# Side-chain replacements in a minibinder against a Cache domain-containing protein

Target, a Cache domain-containing protein from Acidobacteriota: MSLRSILTITAICLAGTLQAQDQKPKALALVKEAVAFAKKNGKEALLKETNQGQGRFHVKSGDDLYIFIYDMTGVCQAIGFQSQMVGVNRWGVKDPDGKLFLQEMISLAKTKGSGWVDYKYPNPKSGKIEAKTSYVEFLDGWMVGCGIYK

Starting minibinder, 82 residues: QDDEEEVKKILSGAEKDRDGIRKVFQKLFASYDSEDAAEQFVKDLLKVITDKDAKKRLRKIFKKQAGKDLNSFVHVLALRLN

Folding the sequences together gives this model.
């Protein structure tokens, strides 16, 4: 590896490492980007970019950040990881501690416009149920969210 | 993880049961993360699988996982399966 390659990696790693260590800002930024995208391009375009495997808001190889979208009744509109959830009403889902995390996310989006919800969720990377926190935001009758594992 | 890959292999090969399997996963997605939901998923899945050898292999895997952490196994499998 050349000296220039080491310097380039170091500079990218410093900026990327700071962002990776601050994963909550990345999740918030992705939700803001998704909401702005929908306001510019329409809600149907956001669904496409979330559900498609090459979509802008779909999970990328080596990453665990993705957008999820629910309507106010708990029906999954899009999820950038597991498209089989689309169309499922998940209103009553609880984490292992009994937390109705989706209802909390939807309530928070409706009443405050945005915020963070802590819960437990399966982590596809580790294969275990782990602590997760998600930023959620209201978008014209939808809740748009992105989570990170703590 | 070996058990998860074996389940994926069995389910991908069960093409005749595809619609039933999909419905079982959708029911799980609508359920909360609990041991009861995981146990019901196993029961429902074994009921919709028509191939006797596939059913037997699945039963062995899920019995093994019930002695460990069935809840985590089932819910992570559901998220990872296509």
């Amino acid at each position: 590896m050349s000296l220039r390659s080491i310097l380039t990696i170091t500079a990218i790693c410093l900026a990327g490492t700071l962002q990776a260590q601050d994963q909550k800002p990345k999740a918030l930024a992705l939700v803001k980007e998704a909401v702005a995208f929908a306001k510019k391009n329409g809600k149907e375009a956001l669904l496409k970019e979330t559900n498609q495997g090459q979509g802008r808001f779909h999970v990328k190889s080596g990453d665990d950040l993705y957008i999820f979208i629910y309507d106010m009744t708990g029906v999954c509109q899009a999820i950038g990881f597991q498209s089989q959830m689309v169309g499922v009403n998940r209103w009553g889902v609880k984490d292992p501690d009994g937390k109705l995390f989706l209802q909390e996310m939807i309530s928070l989006a409706k009443t405050k416009g945005s915020g963070w919800v802590d819960y437990k969720y399966p982590n596809p990377k580790s294969g275990k149920i782990e602590a997760k926190t998600s930023y959620v935001e209201f978008l014209d009758g939808w809740m748009v969210g992105c989570g990170i594992y703590k | 993880q070996d058990d998860e890959e074996e389940v994926k292999k069995i389910l991908s090969g069960a093409e005749k049961d595809r619609d039933g399997i999909r419905k079982v996963f959708q029911k799980l997605f609508a359920s909360y993360d609990s041991e009861d939901a995981a146990e019901q998923f196993v029961k429902d899945l074994l009921k919709v699988i028509t191939d006797k050898d596939a059913k037997k292999r699945l039963r062995k895997i899920f019995k093994k996982q019930a002695g460990k952490d069935l809840n985590s196994f089932v819910h992570v499998l559901a998220l990872r399966l296509n």

The starting binder met the target mostly along loops. Its helix 2 lay against the target stretch from Gln82 to Arg90, and the following loop ran beside target Val93 to Pro96. Helix 5 and the C-terminal tail reached from target Phe81, Gln82 and Gln84 across to the target segment between Tyr121 and Gly127.

Every structure and binding outcome here was predicted from a modeled interface, and none was measured. Each mutant was made from, and compared with, the best design at that point, termed the parent.

## Helix 5 and the tail

The Leu81→Met mutant's predicted affinity for the target was maintained. Both residues hydrogen-bonded to target Gln82 and Gln84 through their backbone, which probably left little room for the side chain to matter. The parent kept Leu81.

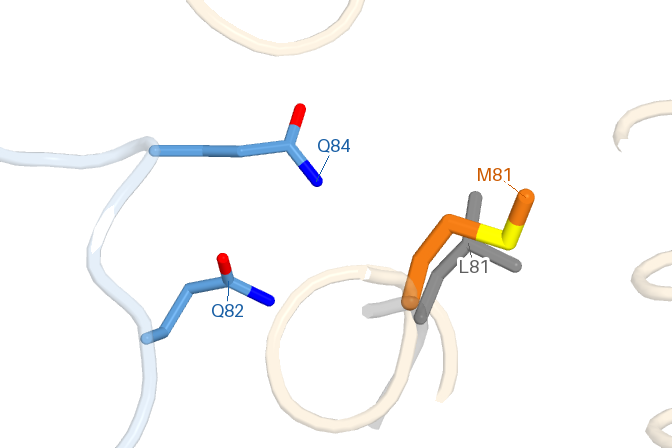
Leu81→Met, with the old side chain in gray, the new one in orange, and target Gln82 and Gln84 in blue. Only one of the repeated predictions is pictured each time, with dashes for its possible hydrogen bonds; the text follows the consensus of the predictions, so the two can differ.

With Arg80→Asn, the binder was predicted to grip the target far worse. Arg80 had rested against target Pro124 and hydrogen-bonded to its backbone, whereas the mutant could not be placed reliably on the target. Asparagine can donate hydrogen bonds but may have been too short to serve here. Arg80 stayed.

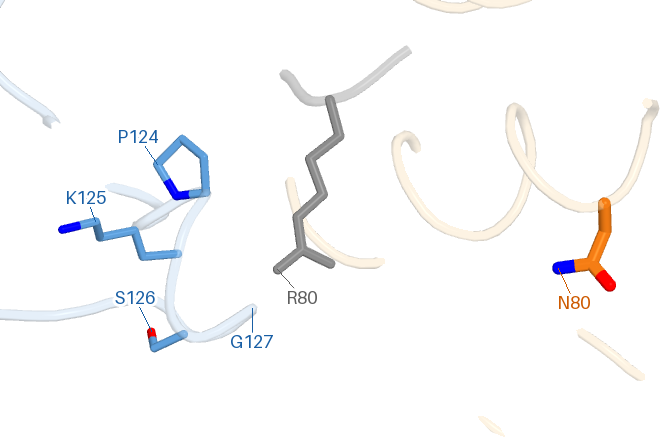
Arg80→Asn, laid onto the parent's pose, beside target Pro124, Lys125, Ser126 and Gly127.

In the model, His75→Trp left the binder about as sticky toward the target as before. Either ring lay against target Pro122, and binder Leu79 picked up a contact with target Met85. The larger ring apparently fitted without offering an advantage, and it was not carried forward.

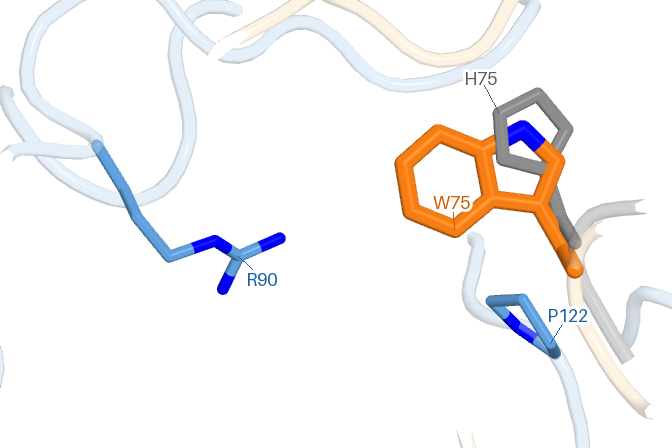
His75→Trp, with target Arg90 and Pro122.

According to the model, Arg80→Leu likely diminished binding. No dependable bound arrangement emerged to compare with arginine's hold on target Pro124. Leucine offers a nonpolar surface but no side-chain hydrogen bond, so this result and the asparagine one suggested that the position needed both reach and a polar tip. The parent was unchanged.

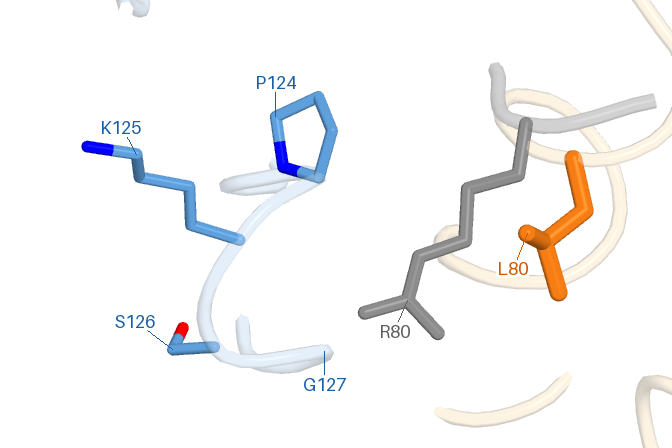
Arg80→Leu, laid onto the parent's pose, beside the target segment from Pro124 to Gly127.

## The loop after helix 2 and the surrounding helices

Under Glu4→Phe and Asp33→Ile together, predicted binding was far better. Glu4, in helix 1, had made no lasting contact, while Phe4 lay against target Gly127. Ile33 preserved the aspartate's backbone-to-backbone hydrogen bond with target Lys94 and its packing against target Asp95 and Pro96, and also reached target Phe101, Tyr121, Pro122 and Ile129. Such a nonpolar patch should suit a branched hydrocarbon better than a carboxylate.

Elsewhere, binder Gln26 and Ser72 gained hydrogen bonds to the backbones of target Gln84 and Ile129, respectively, and binder Asn71 came against target Ile129. This mutant could not apportion the credit between its replacements, and it became the parent with both.

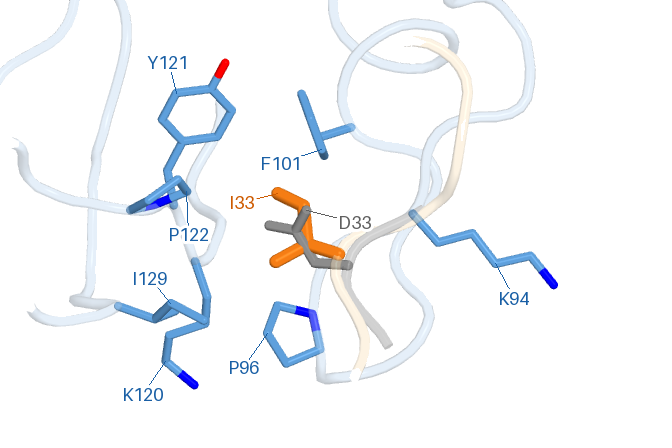
Asp33→Ile, with target residues including Lys94, Pro96, Phe101, Tyr121, Pro122 and Ile129.

The Asn71→His mutant's computed affinity decreased sharply. Asn71, in helix 5, had touched target Ile129, and with histidine the binder's position became uncertain. The bulkier ring may have crowded that target strand, although there were no reliable contacts to confirm it. Asn71 was retained.

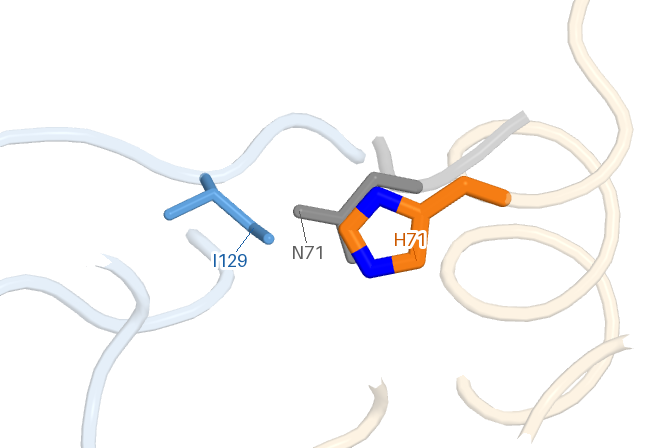
Asn71→His, next to target Ile129.

With Arg22→Leu and Ile33→Trp, the binder's modeled grip was far worse. Leu22 settled against target Gln84, which Arg22 had only grazed. Trp33 still met much of the nonpolar patch but lost target Phe101 and the backbone hydrogen bond with target Lys94, while binder Asn71 left target Ile129. An oversized indole displacing the loop was a plausible cause, though neither replacement was tested alone. Both were dropped.

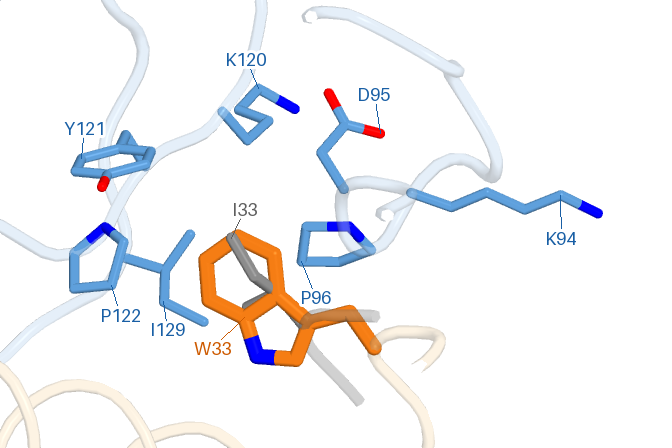
Ile33→Trp, with target residues including Lys94, Asp95, Pro96, Tyr121, Pro122 and Ile129.

In the prediction, Phe29→Tyr rendered the binder less sticky toward the target. This helix 2 residue kept its backbone hydrogen bond to target Arg90 and its packing against target Gln84 and Met85, but exchanged target Gln82 for Val88. The added hydroxyl found no hydrogen-bond partner on the target and may have shifted the ring. The parent kept Phe29.

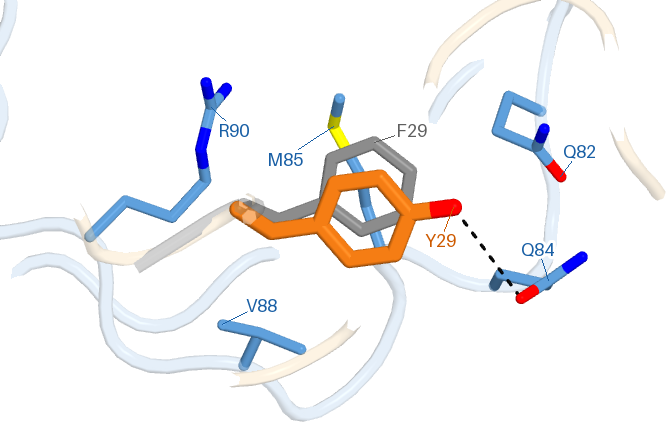
Phe29→Tyr, among target Gln82, Gln84, Met85, Val88 and Arg90.

The model indicated that Ser72→Tyr with His75→Gln likely diminished binding greatly. Ser72 had lain against target Lys128 and hydrogen-bonded to the backbone of target Ile129, and His75 had touched target Pro122. The mutant had no trustworthy placement. Tyrosine may have been too large for the serine's close approach, but the loss of the histidine ring could also have contributed. Neither replacement was kept.

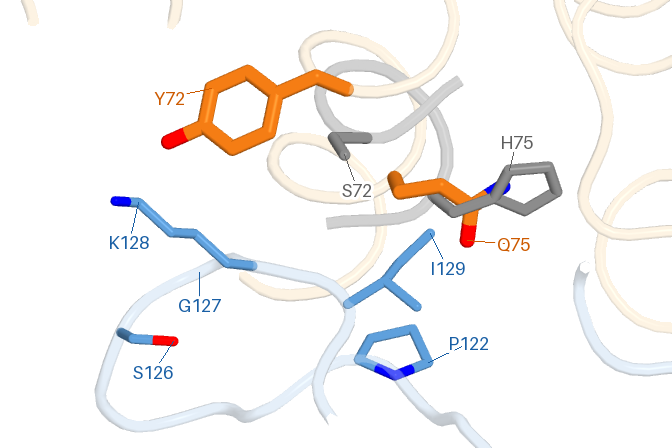
Ser72→Tyr and His75→Gln, with target Pro122 and Ser126 to Ile129.

Under Ser72→Phe and Leu79→Tyr, computed binding was far worse. In the parent, Ser72 bonded to the target backbone and Leu79 nestled among target Phe81, Tyr121, Pro122 and Pro124; how the mutant would sit was unresolved. Both replacements put large rings on the contact face of helix 5, and either might have held it off the target. The parent stood.

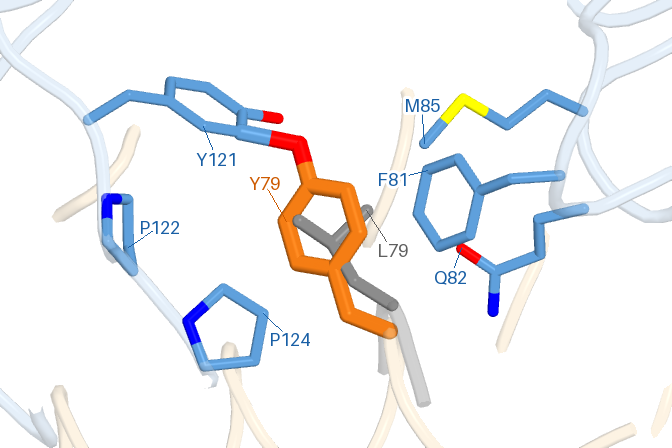
Leu79→Tyr, among target Phe81, Gln82, Met85, Tyr121, Pro122 and Pro124.

The Phe4→Ser mutant's predicted affinity decreased. Serine did not sustain the contact with target Gly127. Binder Arg80 also lost its packing against target Pro124, and binder Gln26 and Asn82 lost hydrogen bonds to the backbones of target Gln84 and Ser83. This single replacement supported a contribution from Phe4 itself, perhaps because a broad ring can cover the backbone that a glycine leaves exposed. Phe4 remained.

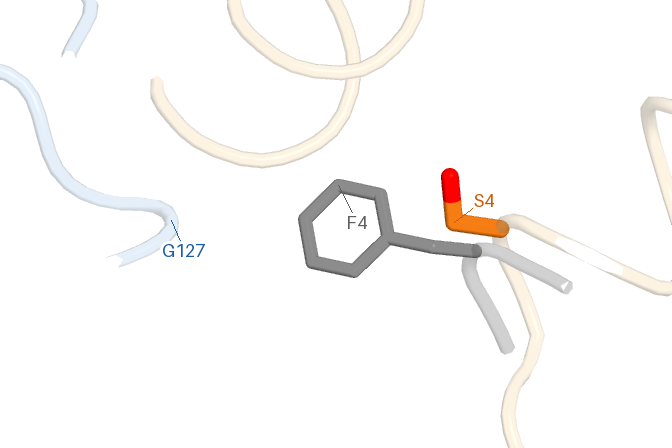
Phe4→Ser, next to target Gly127.

## Helix 2 and the adjoining loop

With Gln26→Arg, the binder was predicted to grip the target better. Like glutamine, arginine lay against target Val88 and hydrogen-bonded to the backbone of target Gln84, and it also bonded to the backbone of target Val86. A long, positively charged side chain plausibly suited the carbonyl oxygens of this target loop. The mutant became the parent.

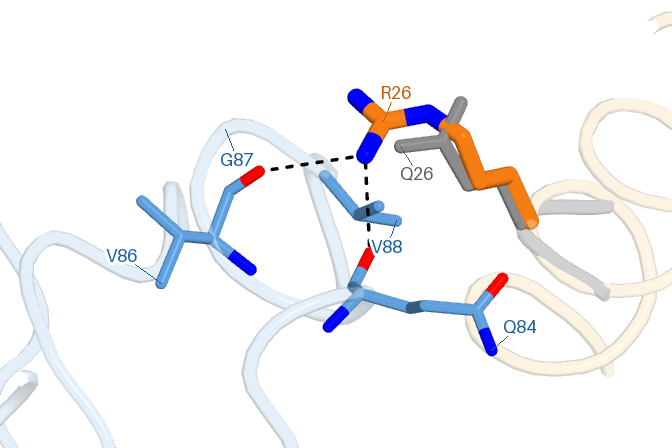
Gln26→Arg, with target Gln84, Val86, Gly87 and Val88.

As modeled, Arg26→Lys made the binder no more or less sticky toward the target. Lysine retained the contacts with target Gln84 and Val88 but lacked the hydrogen bond to target Val86. That bond therefore seemed less important than the charge or length common to both residues. Arg26 stayed in the parent.

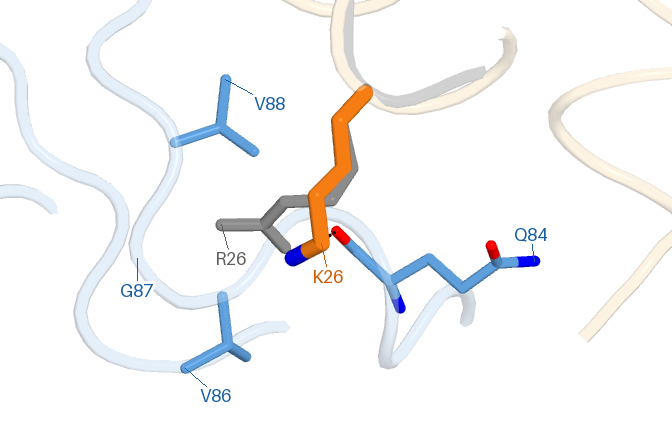
Arg26→Lys, with target Gln84, Val86, Gly87 and Val88.

By the model's account, Tyr32→Arg with Leu79→Val likely diminished binding. Arg32 stayed against target Lys94, gave up target Gly92 and hydrogen-bonded to the backbone of target Pro96. Val79 still met target Pro122 and Pro124 and now leaned on target Phe81 and Gln82, but lost target Tyr121 and its own backbone hydrogen bond to target Gln82.

Binder His75 and Asn82 gained contacts, while binder Phe29, Ile33 and Asn71 each lost some packing. The shorter valine may have reseated helix 5, but its effect could not be separated from that of Arg32. Neither was adopted.

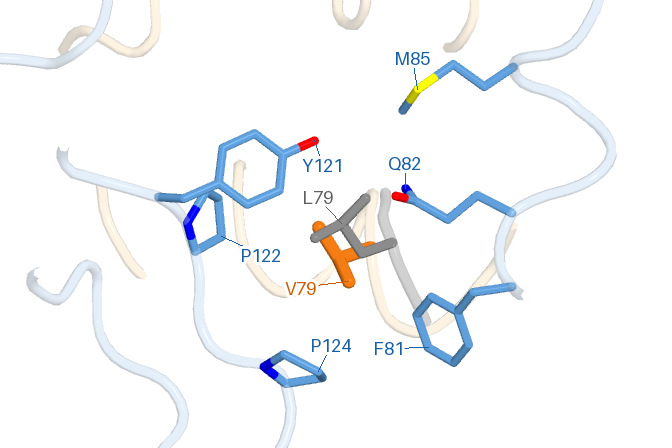
Leu79→Val, among target Phe81, Gln82, Met85, Tyr121, Pro122 and Pro124.

Under Ile33→Ala, predicted binding was far worse. Alanine preserved the backbone hydrogen bond with target Lys94 but none of the packing against target Asp95, Pro96, Phe101, Tyr121 and Pro122. Binder Tyr32 moved onto target Tyr121 and Pro122, evidently without compensating, and binder Ser72 and Asn82 lost contacts. The result implied that the backbone bond was insufficient without a side chain to fill the patch. Ile33 was retained.

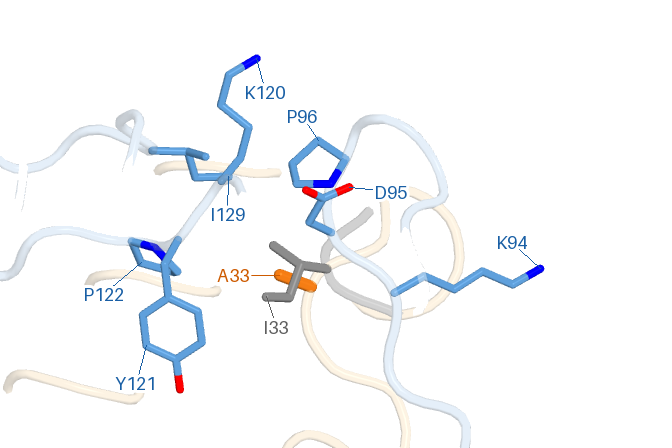
Ile33→Ala, with target Lys94 to Pro96, Lys120 to Pro122, and Ile129.

The Tyr32→Pro mutant's computed affinity increased. Tyrosine had rested on target Gly92 and Lys94, whereas proline merely brushed the latter. Binder Ile33 gained contact with target Ile129, and binder Asn82 with target Gln84, although binder Phe29, Ala78 and Leu81 lost contacts with target Gln82. These exchanges did not clearly explain the gain. Proline restricts the backbone and may have held the loop in a shape that presented Ile33 well. This mutant became the parent.

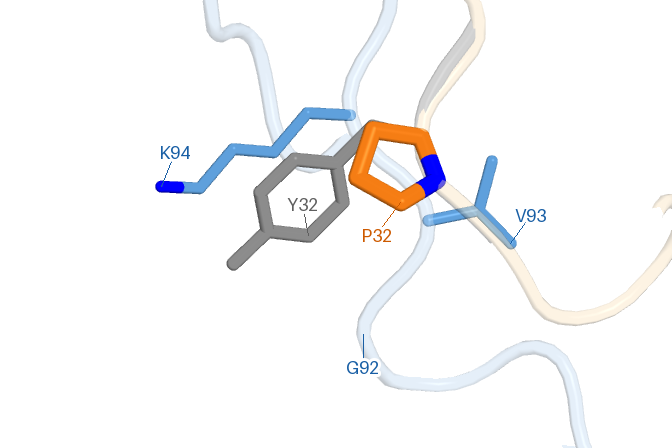
Tyr32→Pro, beside target Gly92, Val93 and Lys94.

## Around target Gln84

With Asn82→Tyr, the binder was expected to grip the target about the same. Both versions of the terminal residue lay against target Gln84, and Tyr82 added a backbone-to-backbone hydrogen bond with it. Chain ends are often mobile, which may have limited the value of that bond. The parent kept Asn82.

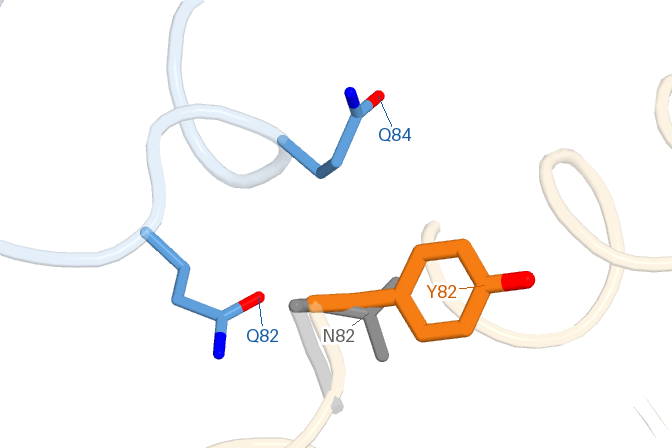
Asn82→Tyr, with target Gln82 and Gln84.

In the model, Phe25→Ile rendered the binder stickier toward the target. Phe25 had no persistent target contact, while Ile25 touched target Gln84. Binder Phe29, Ala78 and Leu81 recovered their contacts with target Gln82, although binder Leu79 lost its packing against target Tyr121, as did binder Asn82 against target Gln84. The smaller, branched side chain may have let helix 2 and the tail settle more comfortably around this target loop. Ile25 was carried forward.

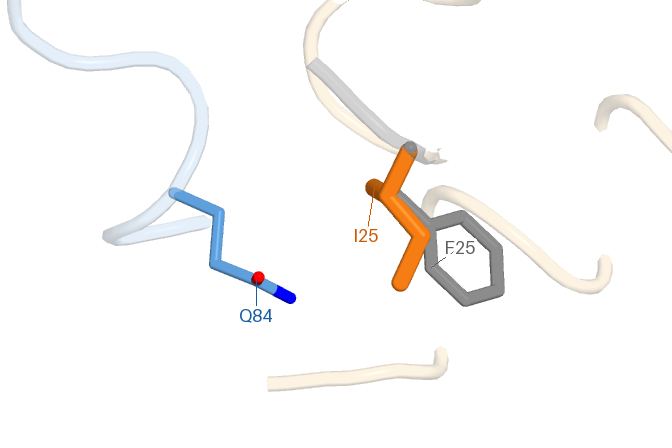
Phe25→Ile, next to target Gln84.

The model suggested that Arg26→Lys, made in this newer parent, likely had no appreciable effect on binding. Lysine stayed against target Val88, this time without the hydrogen bonds to the backbones of target Gln84 and Val86. This again pointed to charge and reach more than to any particular bond. Arg26 was kept.

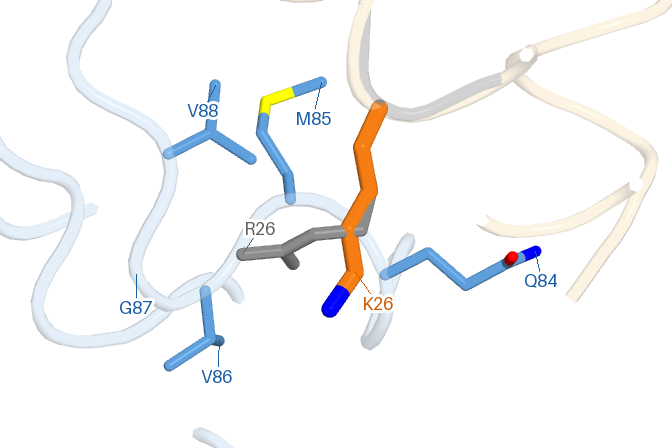
Arg26→Lys, beside the target stretch from Gln84 to Val88.

## The interface as a whole

The highest-ranked design had this sequence: QDDFEEVKKILSGAEKDRDGIRKVIRKLFASPISEDAAEQFVKDLLKVITDKDAKKRLRKIFKKQAGKDLNSFVHVLALRLN

It differed from the start by Glu4→Phe, Phe25→Ile, Gln26→Arg, Tyr32→Pro and Asp33→Ile. Its predicted binding was far better, and its interface was modeled with confidence.

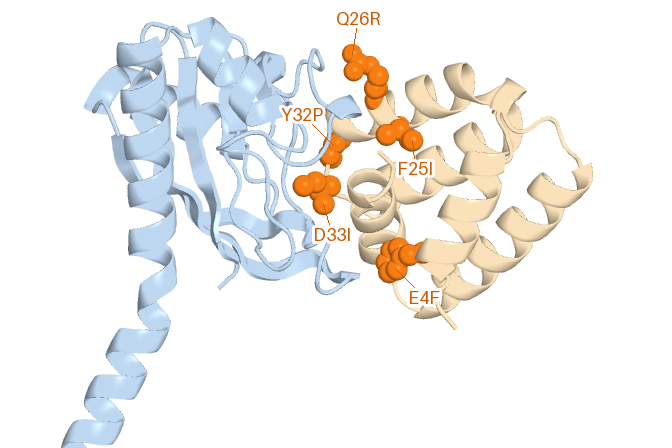
The final complex, with the target in pale blue, the binder in pale orange, and side chains that differ from the start as orange spheres.

The predictions favored a medium-sized, branched hydrophobic residue at binder position 33, filling the patch around target Pro96, Phe101, Tyr121, Pro122 and Ile129 while its backbone paired with target Lys94. They preferred proline just before it and phenylalanine at position 4, over target Gly127. On helix 2, facing target Gln82 to Arg90, they favored isoleucine at 25, arginine or lysine at 26, and phenylalanine at 29.

On helix 5, the preferred designs kept the compact Asn71 and Ser72 beside target Ile129, Leu79 against target Phe81, Pro122 and Pro124, and Arg80 reaching the backbone of target Pro124. Binder positions 75, 81 and 82 tolerated the single replacements tried.

The predictions argued against alanine at binder position 33, serine at 4, tyrosine at 29, histidine at 71, and asparagine or leucine at 80. Tryptophan at 33, aromatic residues at 72, and tyrosine or valine at 79 also appeared best avoided, with less certainty because each was tested only alongside another replacement.